# Side-chain swaps in a nanobody against a ubiquitin-like domain-containing protein

The target is a ubiquitin-like domain-containing protein from Mesangiospermae.

Target sequence: MRKRLMQAMYIRVKRNKTTYFIQCDPTETTLSIKQKLHSLVDQPPGNQQLILLATTEVVLDDSKTLADQKVENDAVVALTLRKGFVLL

Starting nanobody (VHH), numbered sequentially along the chain: EVQLLESGGGEVQPGGSLRLSCAASGFTVGSNLMSWYRQAPGKQREWVSTIFQLGPTVYAESVKGRFTISRDNAKNTLYLQMSSLRAEDTAVYYCAKNKLPILPVNDEKFNYWGQGTLVTVKP

In silico complex, binder last:
């Protein structure tokens, strides 16, 4: 059986003073990560921006996998919320 | 009902070692995100270490290299092996199960907690 659990990883998503450790798979998309965060930050994926904090800052694309964007185990990812969003 | 029972605390000299245990009931340790936290007298509870469902582990910088989190799924038990203990490690240690598959380190409302076990490292 080819199906295996060989590359489970985690990332550190930082928003203000809060850090979220998220178990994930390298083949998982950025959108999938945003969906996991939805209930915790009370914001749908469309209002979230995830930025990989590596040597340079790279805005993660919803449709690409973590591996394609070189997001590695224990990576630090900033979470920001879309400016101009109005719910009042 | 989720229950977590910590044990293994005690007094130890600096440089010593202890192994903490957390017996769990009402859920399967190996299928859940499990953590250790600690609270020194007069201080806020702080995160120590986490083991994810699929096995990855992560540690607070202050304990990395000295503490090891592990589990025995057959015994439904979480462990914390502590070595090179220092006075600043003195605290009540808590086992925690997160209600969610994500650990919000600074937000305790999503954790089930044990009663804690006291670790005292003599000055």
């Amino acid at each position: 059986m080819r199906k295996r659990l060989m590359q489970a990883m985690y990332i550190r998503v930082k928003r203000n003073k809060t850090t979220y450790f998220i178990q994930c798979d390298p083949t998982e998309t950025t959108l999938s990560i945003k969906q996991k965060l939805h209930s915790l930050v009370d914001q749908p994926p469309g209002n979230q921006q995830l930025i990989l904090l590596a040597t340079t800052e790279v805005v993660l694309d919803d449709s690409k996998t973590l591996a394609d964007q070189k997001v590695e185990n224990d990576a630090v990812v900033a979470l920001t919320l879309r400016k101009g969003f109005v719910l009042l | 009902e989720v229950q977590l029972l910590e044990s293994g605390g005690g007094e130890v000299q600096p440089g010593g070692s202890l192994r903490l245990s957390c017996a769990a009931s009402g859920f399967t340790v190996g299928s859940n995100l499990m953590s250790w936290y600690r609270q020194a007298p007069g201080k806020q509870r702080e995160w120590v270490s986490t083991i994810f469902q699929l096995g990855p582990t992560v540690y607070a910088e202050s304990v990395k290299g000295r503490f090891t989190i592990s589990r025995d799924n057959a015994k439904n038990t979480l462990y914390l092996q502590m070595s090179s203990l220092r006075a600043e490690d003195t605290a009540v240690y808590y086992c925690a199960k997160n209600k969610l598959p994500i650990l919000p380190v600074n937000d305790e409302k999503f954790n089930y907690w044990g009663q804690g076990t006291l670790v005292t490292v003599k000055p």

All structures and effects on binding described here are computed predictions rather than measurements.

1. For the F52Y mutant, the predicted strength of binding shrinks sharply relative to the starting design. In the binder's CDR2, F52 lies against target Y10, F21 and Q23, whereas the tyrosine version cannot be placed on the target with confidence. Only a hydroxyl is added, which suggests that this site has little room for it or poorly tolerates its polarity. F52 stays.

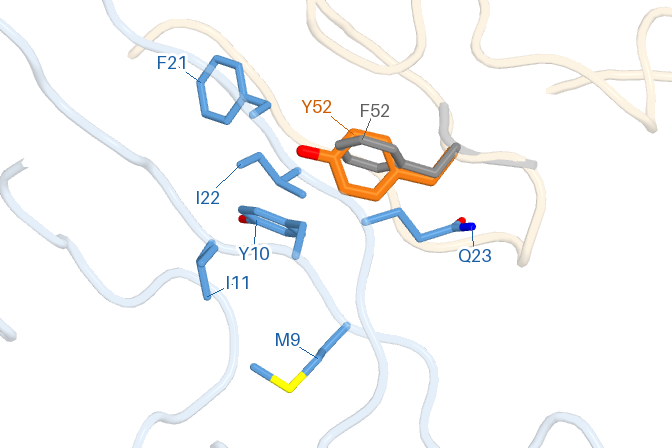
F52Y laid onto the earlier design's pose near target Y10, F21 and Q23, with the old side chain gray, the new one orange and target residues blue. Here and below, any dashes link polar atoms that lie close in one sampled model; the text follows the consensus of the predictions, so the two can differ.

2. Following P104V, the binder is expected to hold the target more tightly. This CDR3 position rests on target Y20 both before and after the swap. Valine may fit the ring better, or it may free the backbone from proline's constraint where neighbouring residues pair with a target strand. The mutant becomes the best design so far.

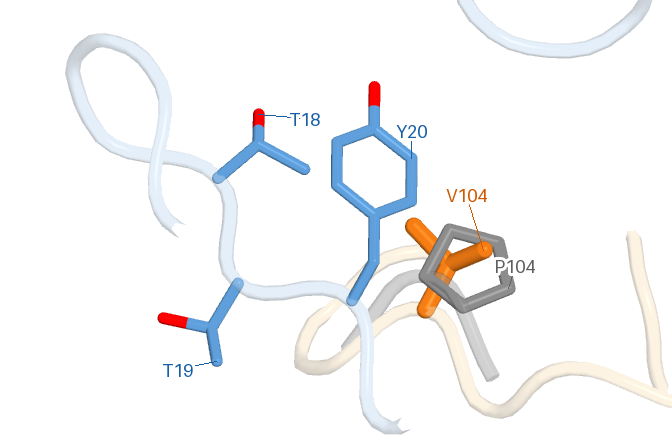
P104V beside target T18, T19 and Y20.

3. If V58A is introduced, modelled binding improves. Alanine keeps this CDR2 position's contacts with target Y10 and F21, and binder framework residue K64 gains a salt bridge to target D74. The smaller side chain plausibly lets this face of the nanobody settle more favorably. A58 is carried forward.

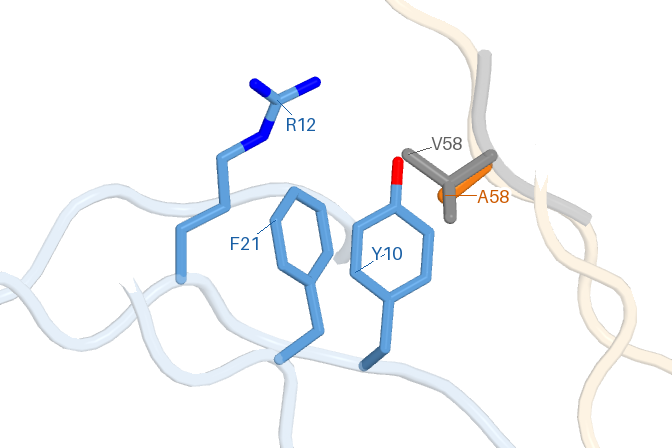
V58A with target Y10, R12 and F21.

4. Consider N98S. Relative to the best design so far, predicted affinity is raised. Neither asparagine nor serine at this CDR3 position touches the target consistently, so the contacts do not explain the gain. The swap is kept.

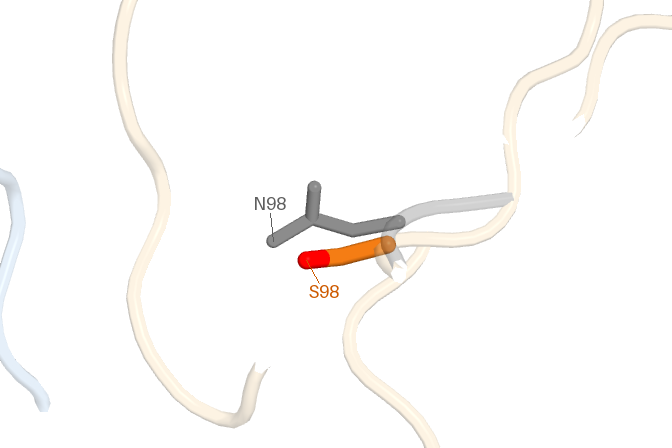
N98S, with no target residue close enough to be drawn.

5. The computed verdict on F52S+L103M+V105N is much worse binding. Beforehand, binder F52, L103 and V105 all press on target F21, and the latter two form backbone hydrogen bonds with target F21 and T19, respectively. The mutant has no reliable bound arrangement and is dropped. Polar serine and asparagine probably remove hydrophobic cover from the target ring, although no single swap can be blamed.

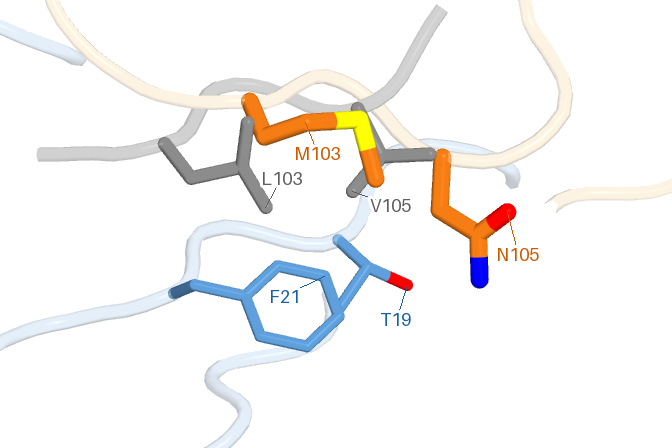
V105N and L103M near target T19 and F21.

6. Predicted affinity for the Q53H+L54Y mutant goes down steeply. In CDR2, Q53 and L54 each make a backbone hydrogen bond to target Q23, and the leucine also nestles against target A8 and Q23. With both replaced, the binding mode becomes uncertain. Two aromatic rings may be hard to accommodate in this turn, and neither is retained.

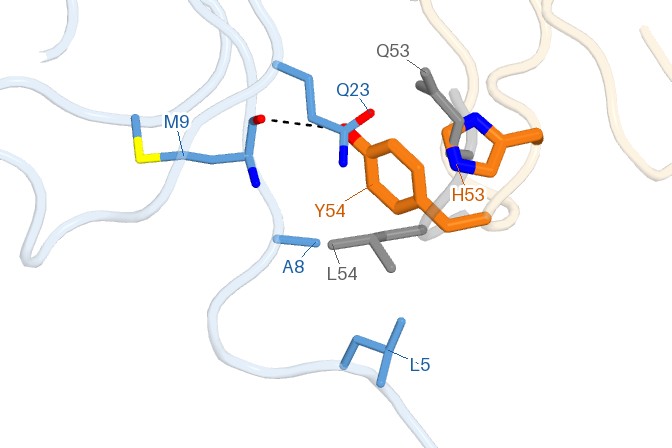
Q53H+L54Y with target L5, A8, M9 and Q23.

7. For the L54H mutant, modelled binding strength shrinks. Histidine preserves the backbone hydrogen bond to target Q23 and adds another hydrogen bond to it, but contact with target A8 disappears, as does the bond from binder Q53 to target Q23. The new polar interaction apparently fails to repay these losses, so leucine remains.

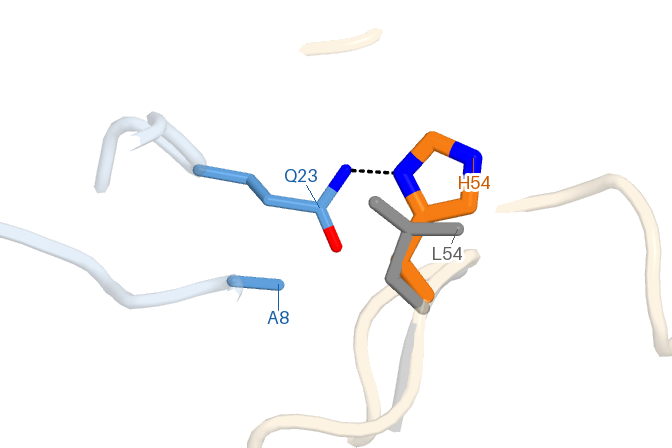
L54H next to target A8 and Q23.

8. Following P56A+V104N, the binder is predicted to bind far less tightly. Its P56 had met target A8 and M9, and its V104 had met target Y20, but the mutant yields no dependable complex. Reducing nonpolar surface in CDR2 and CDR3 at once is a likely cause, though the two effects cannot be separated. Both swaps are discarded.

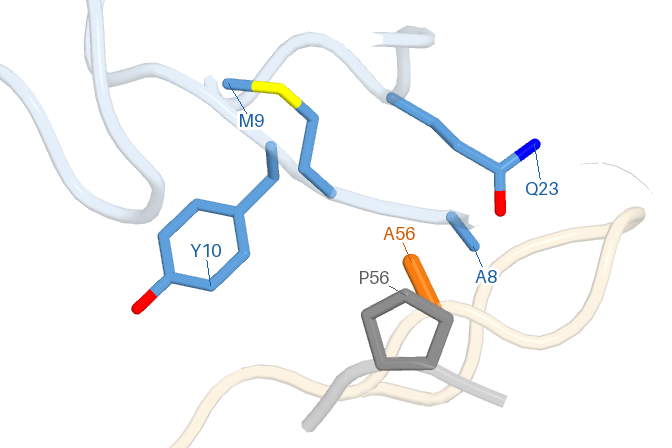
P56A with target A8, M9, Y10 and Q23.

9. If F110L is introduced, computed binding stays about the same. Neither side chain at this CDR3 position makes lasting contact with the target, which is consistent with a neutral exchange. The best design so far keeps F110.

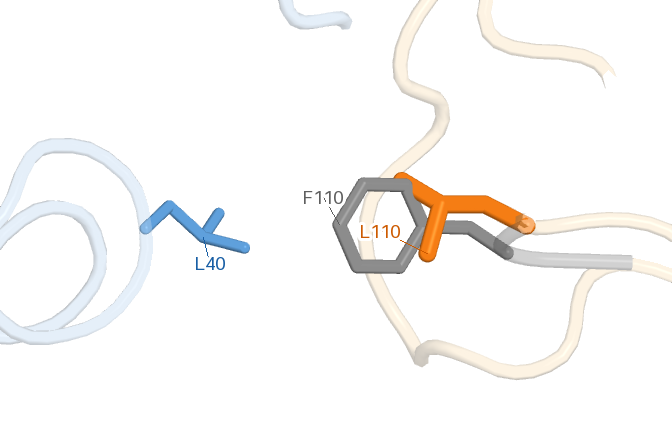
F110L and target L40.

10. Consider Q53P+N106D, for which expected affinity is raised over the best design so far. In CDR3, N106 had no stable partner, whereas D106 hydrogen-bonds to the backbone of target T19. In CDR2, P53 gives up the backbone bond to target Q23 and only grazes that residue, while binder Y59 gains a backbone hydrogen bond to target R12. The aspartate may anchor one loop and the proline stiffen the other, but their separate contributions are unknown. Both are carried forward.

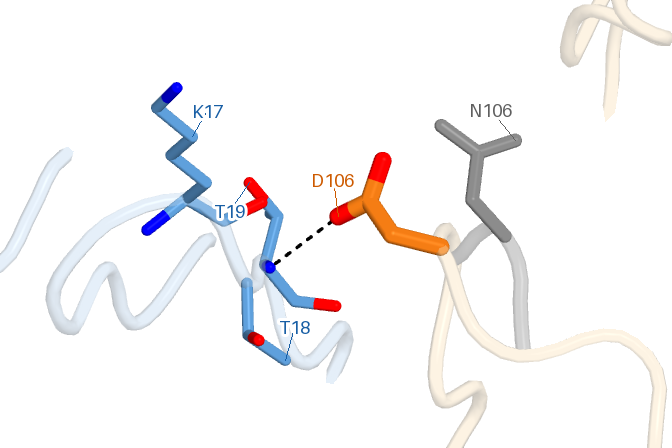
N106D alongside target K17, T18 and T19.

11. The predicted verdict on F52M+T57I+F110Y is improved binding. M52 keeps the contacts that phenylalanine made with target Y10, F21 and Q23, and I57, like threonine, merely brushes target Y10. Y110 now reaches target L40. Elsewhere, binder P56 gains contact with target Y10, while binder A58 leaves target F21 and the K64 salt bridge to target D74 is lost. A flexible methionine and the added tyrosine contact could both help, but neither is isolated here. All three swaps are adopted.

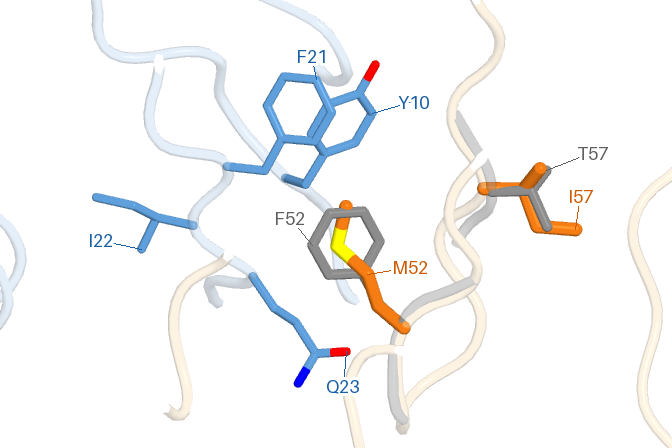
F52M and T57I with target Y10, F21, I22 and Q23.

12. Predicted affinity for the I57V+L103K+D106P mutant goes far down. Binder I57 was marginal to the interface, but L103 lay on target F21 and D106 bonded to the backbone of target T19. No convincing complex emerges after the swaps. Lysine would bring charge to a hydrophobic contact, and proline lacks the carboxylate of aspartate, so either could be responsible. The mutant is set aside.

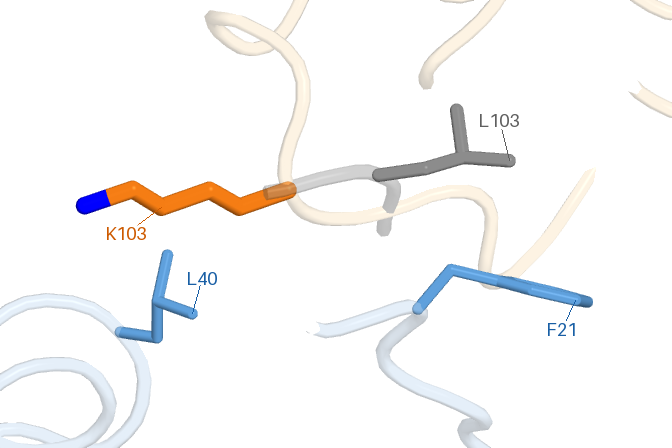
L103K with target F21 and L40.

13. For the L103I+Y110H mutant, the computed strength of binding shrinks greatly. Isoleucine retains both the backbone pairing and the side-chain contact with target F21, but H110 does not hold target L40 as tyrosine did. Binder D106 also loses its bond to target T19, although binder A58 regains target F21. The lost contacts may account for the decline, with a possible contribution from isoleucine's branching near the backbone. Neither swap is kept.

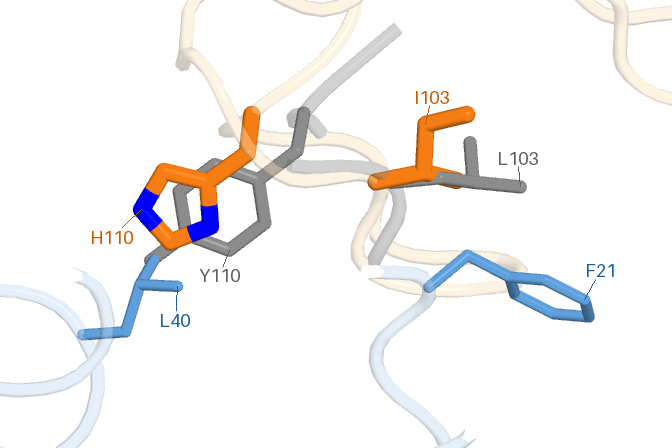
L103I+Y110H with target F21 and L40.

14. Following M52F+P56V+A58V, the binder is expected to grip the target much less tightly. F52 lacks methionine's contact with target Y10, V56 keeps proline's partners, and V58 adds target F21. In CDR3, V105 and D106 both lose interactions with target T19, suggesting that changes in CDR2 can shift the other loop. Valine at 58 has already compared poorly with alanine, but its share here is unresolved. The design is left unchanged.

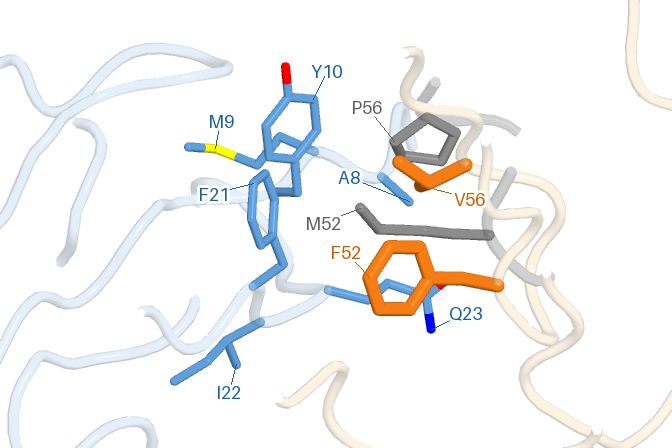
P56V and M52F among target A8, M9, Y10, F21 and Q23.

15. If P56F is introduced, modelled binding weakens severely. Phenylalanine keeps proline's contacts with target A8, M9, Y10 and Q23 and extends to target N73. Binder T50 and A58 also pick up target F21, and binder D106 picks up target T18. These added contacts do not explain the loss; proline's compact ring may matter for the shape of CDR2. P56 is retained.

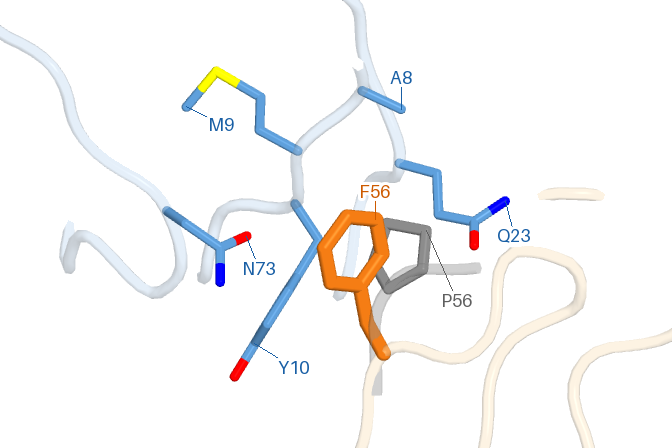
P56F with target A8, M9, Y10, Q23 and N73.

16. Consider Y110I. Against the best design so far, predicted affinity is greatly lowered. Isoleucine loses tyrosine's contact with target L40, and renewed contact between binder A58 and target F21 does not compensate. This single swap supports a role for tyrosine's reach, since phenylalanine, leucine and histidine also fail to engage the target steadily from here. Y110 stays.

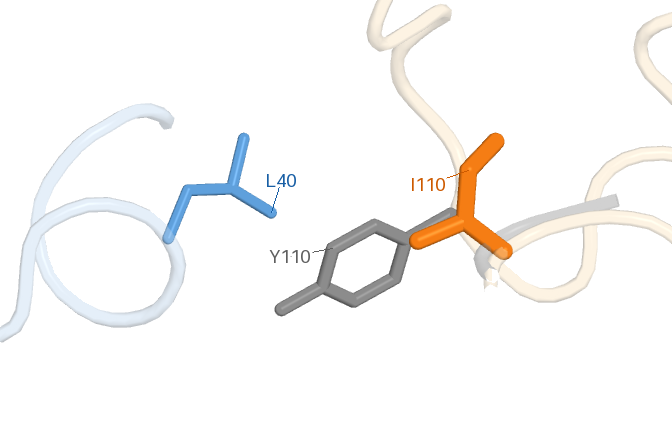
Y110I and target L40.

The best design overall is mutant 11, which carries F52M+Q53P+T57I+V58A+N98S+P104V+N106D+F110Y. It is predicted to bind far better than the starting design, and its interface is modelled with confidence.

Final sequence: EVQLLESGGGEVQPGGSLRLSCAASGFTVGSNLMSWYRQAPGKQREWVSTIMPLGPIAYAESVKGRFTISRDNAKNTLYLQMSSLRAEDTAVYYCAKSKLPILVVDDEKYNYWGQGTLVTVKP

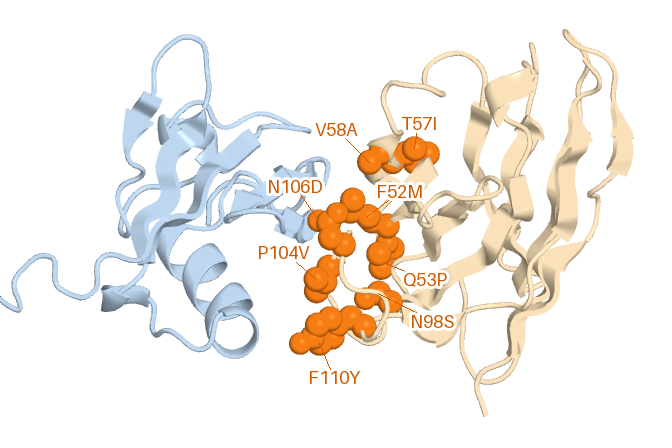
The whole final complex, with the target pale blue, the binder pale orange and side chains that differ from the start as orange spheres.

The predictions favor a binder that covers two largely nonpolar areas of this target. The first, around target Y10, F21 and Q23 and the nearby A8 and M9, is met by framework W47 and CDR2. It suits a hydrophobic side chain at binder position 52, methionine in the best combination, together with leucine at 54, proline at 56 and a small alanine at 58. The second runs from target strand residues Y20 and I22 to helix residues K36 and L40, and is covered by aliphatic L100, I102 and V104 and by Y110 in CDR3. Between these areas, binder L103 and V105 pair their backbones with target F21 and T19 while their nonpolar side chains cover F21, and binder D106 adds a hydrogen bond to the T19 backbone.

Among single swaps, the predictions disfavor tyrosine at binder position 52, histidine at 54, phenylalanine at 56 and isoleucine at 110. Polar or charged side chains at 103 to 105 also look unfavorable, although that evidence comes only from combined swaps. Extra contacts alone do not ensure better predicted binding, and the models favor well-fitted hydrophobic side chains around an intact backbone pairing.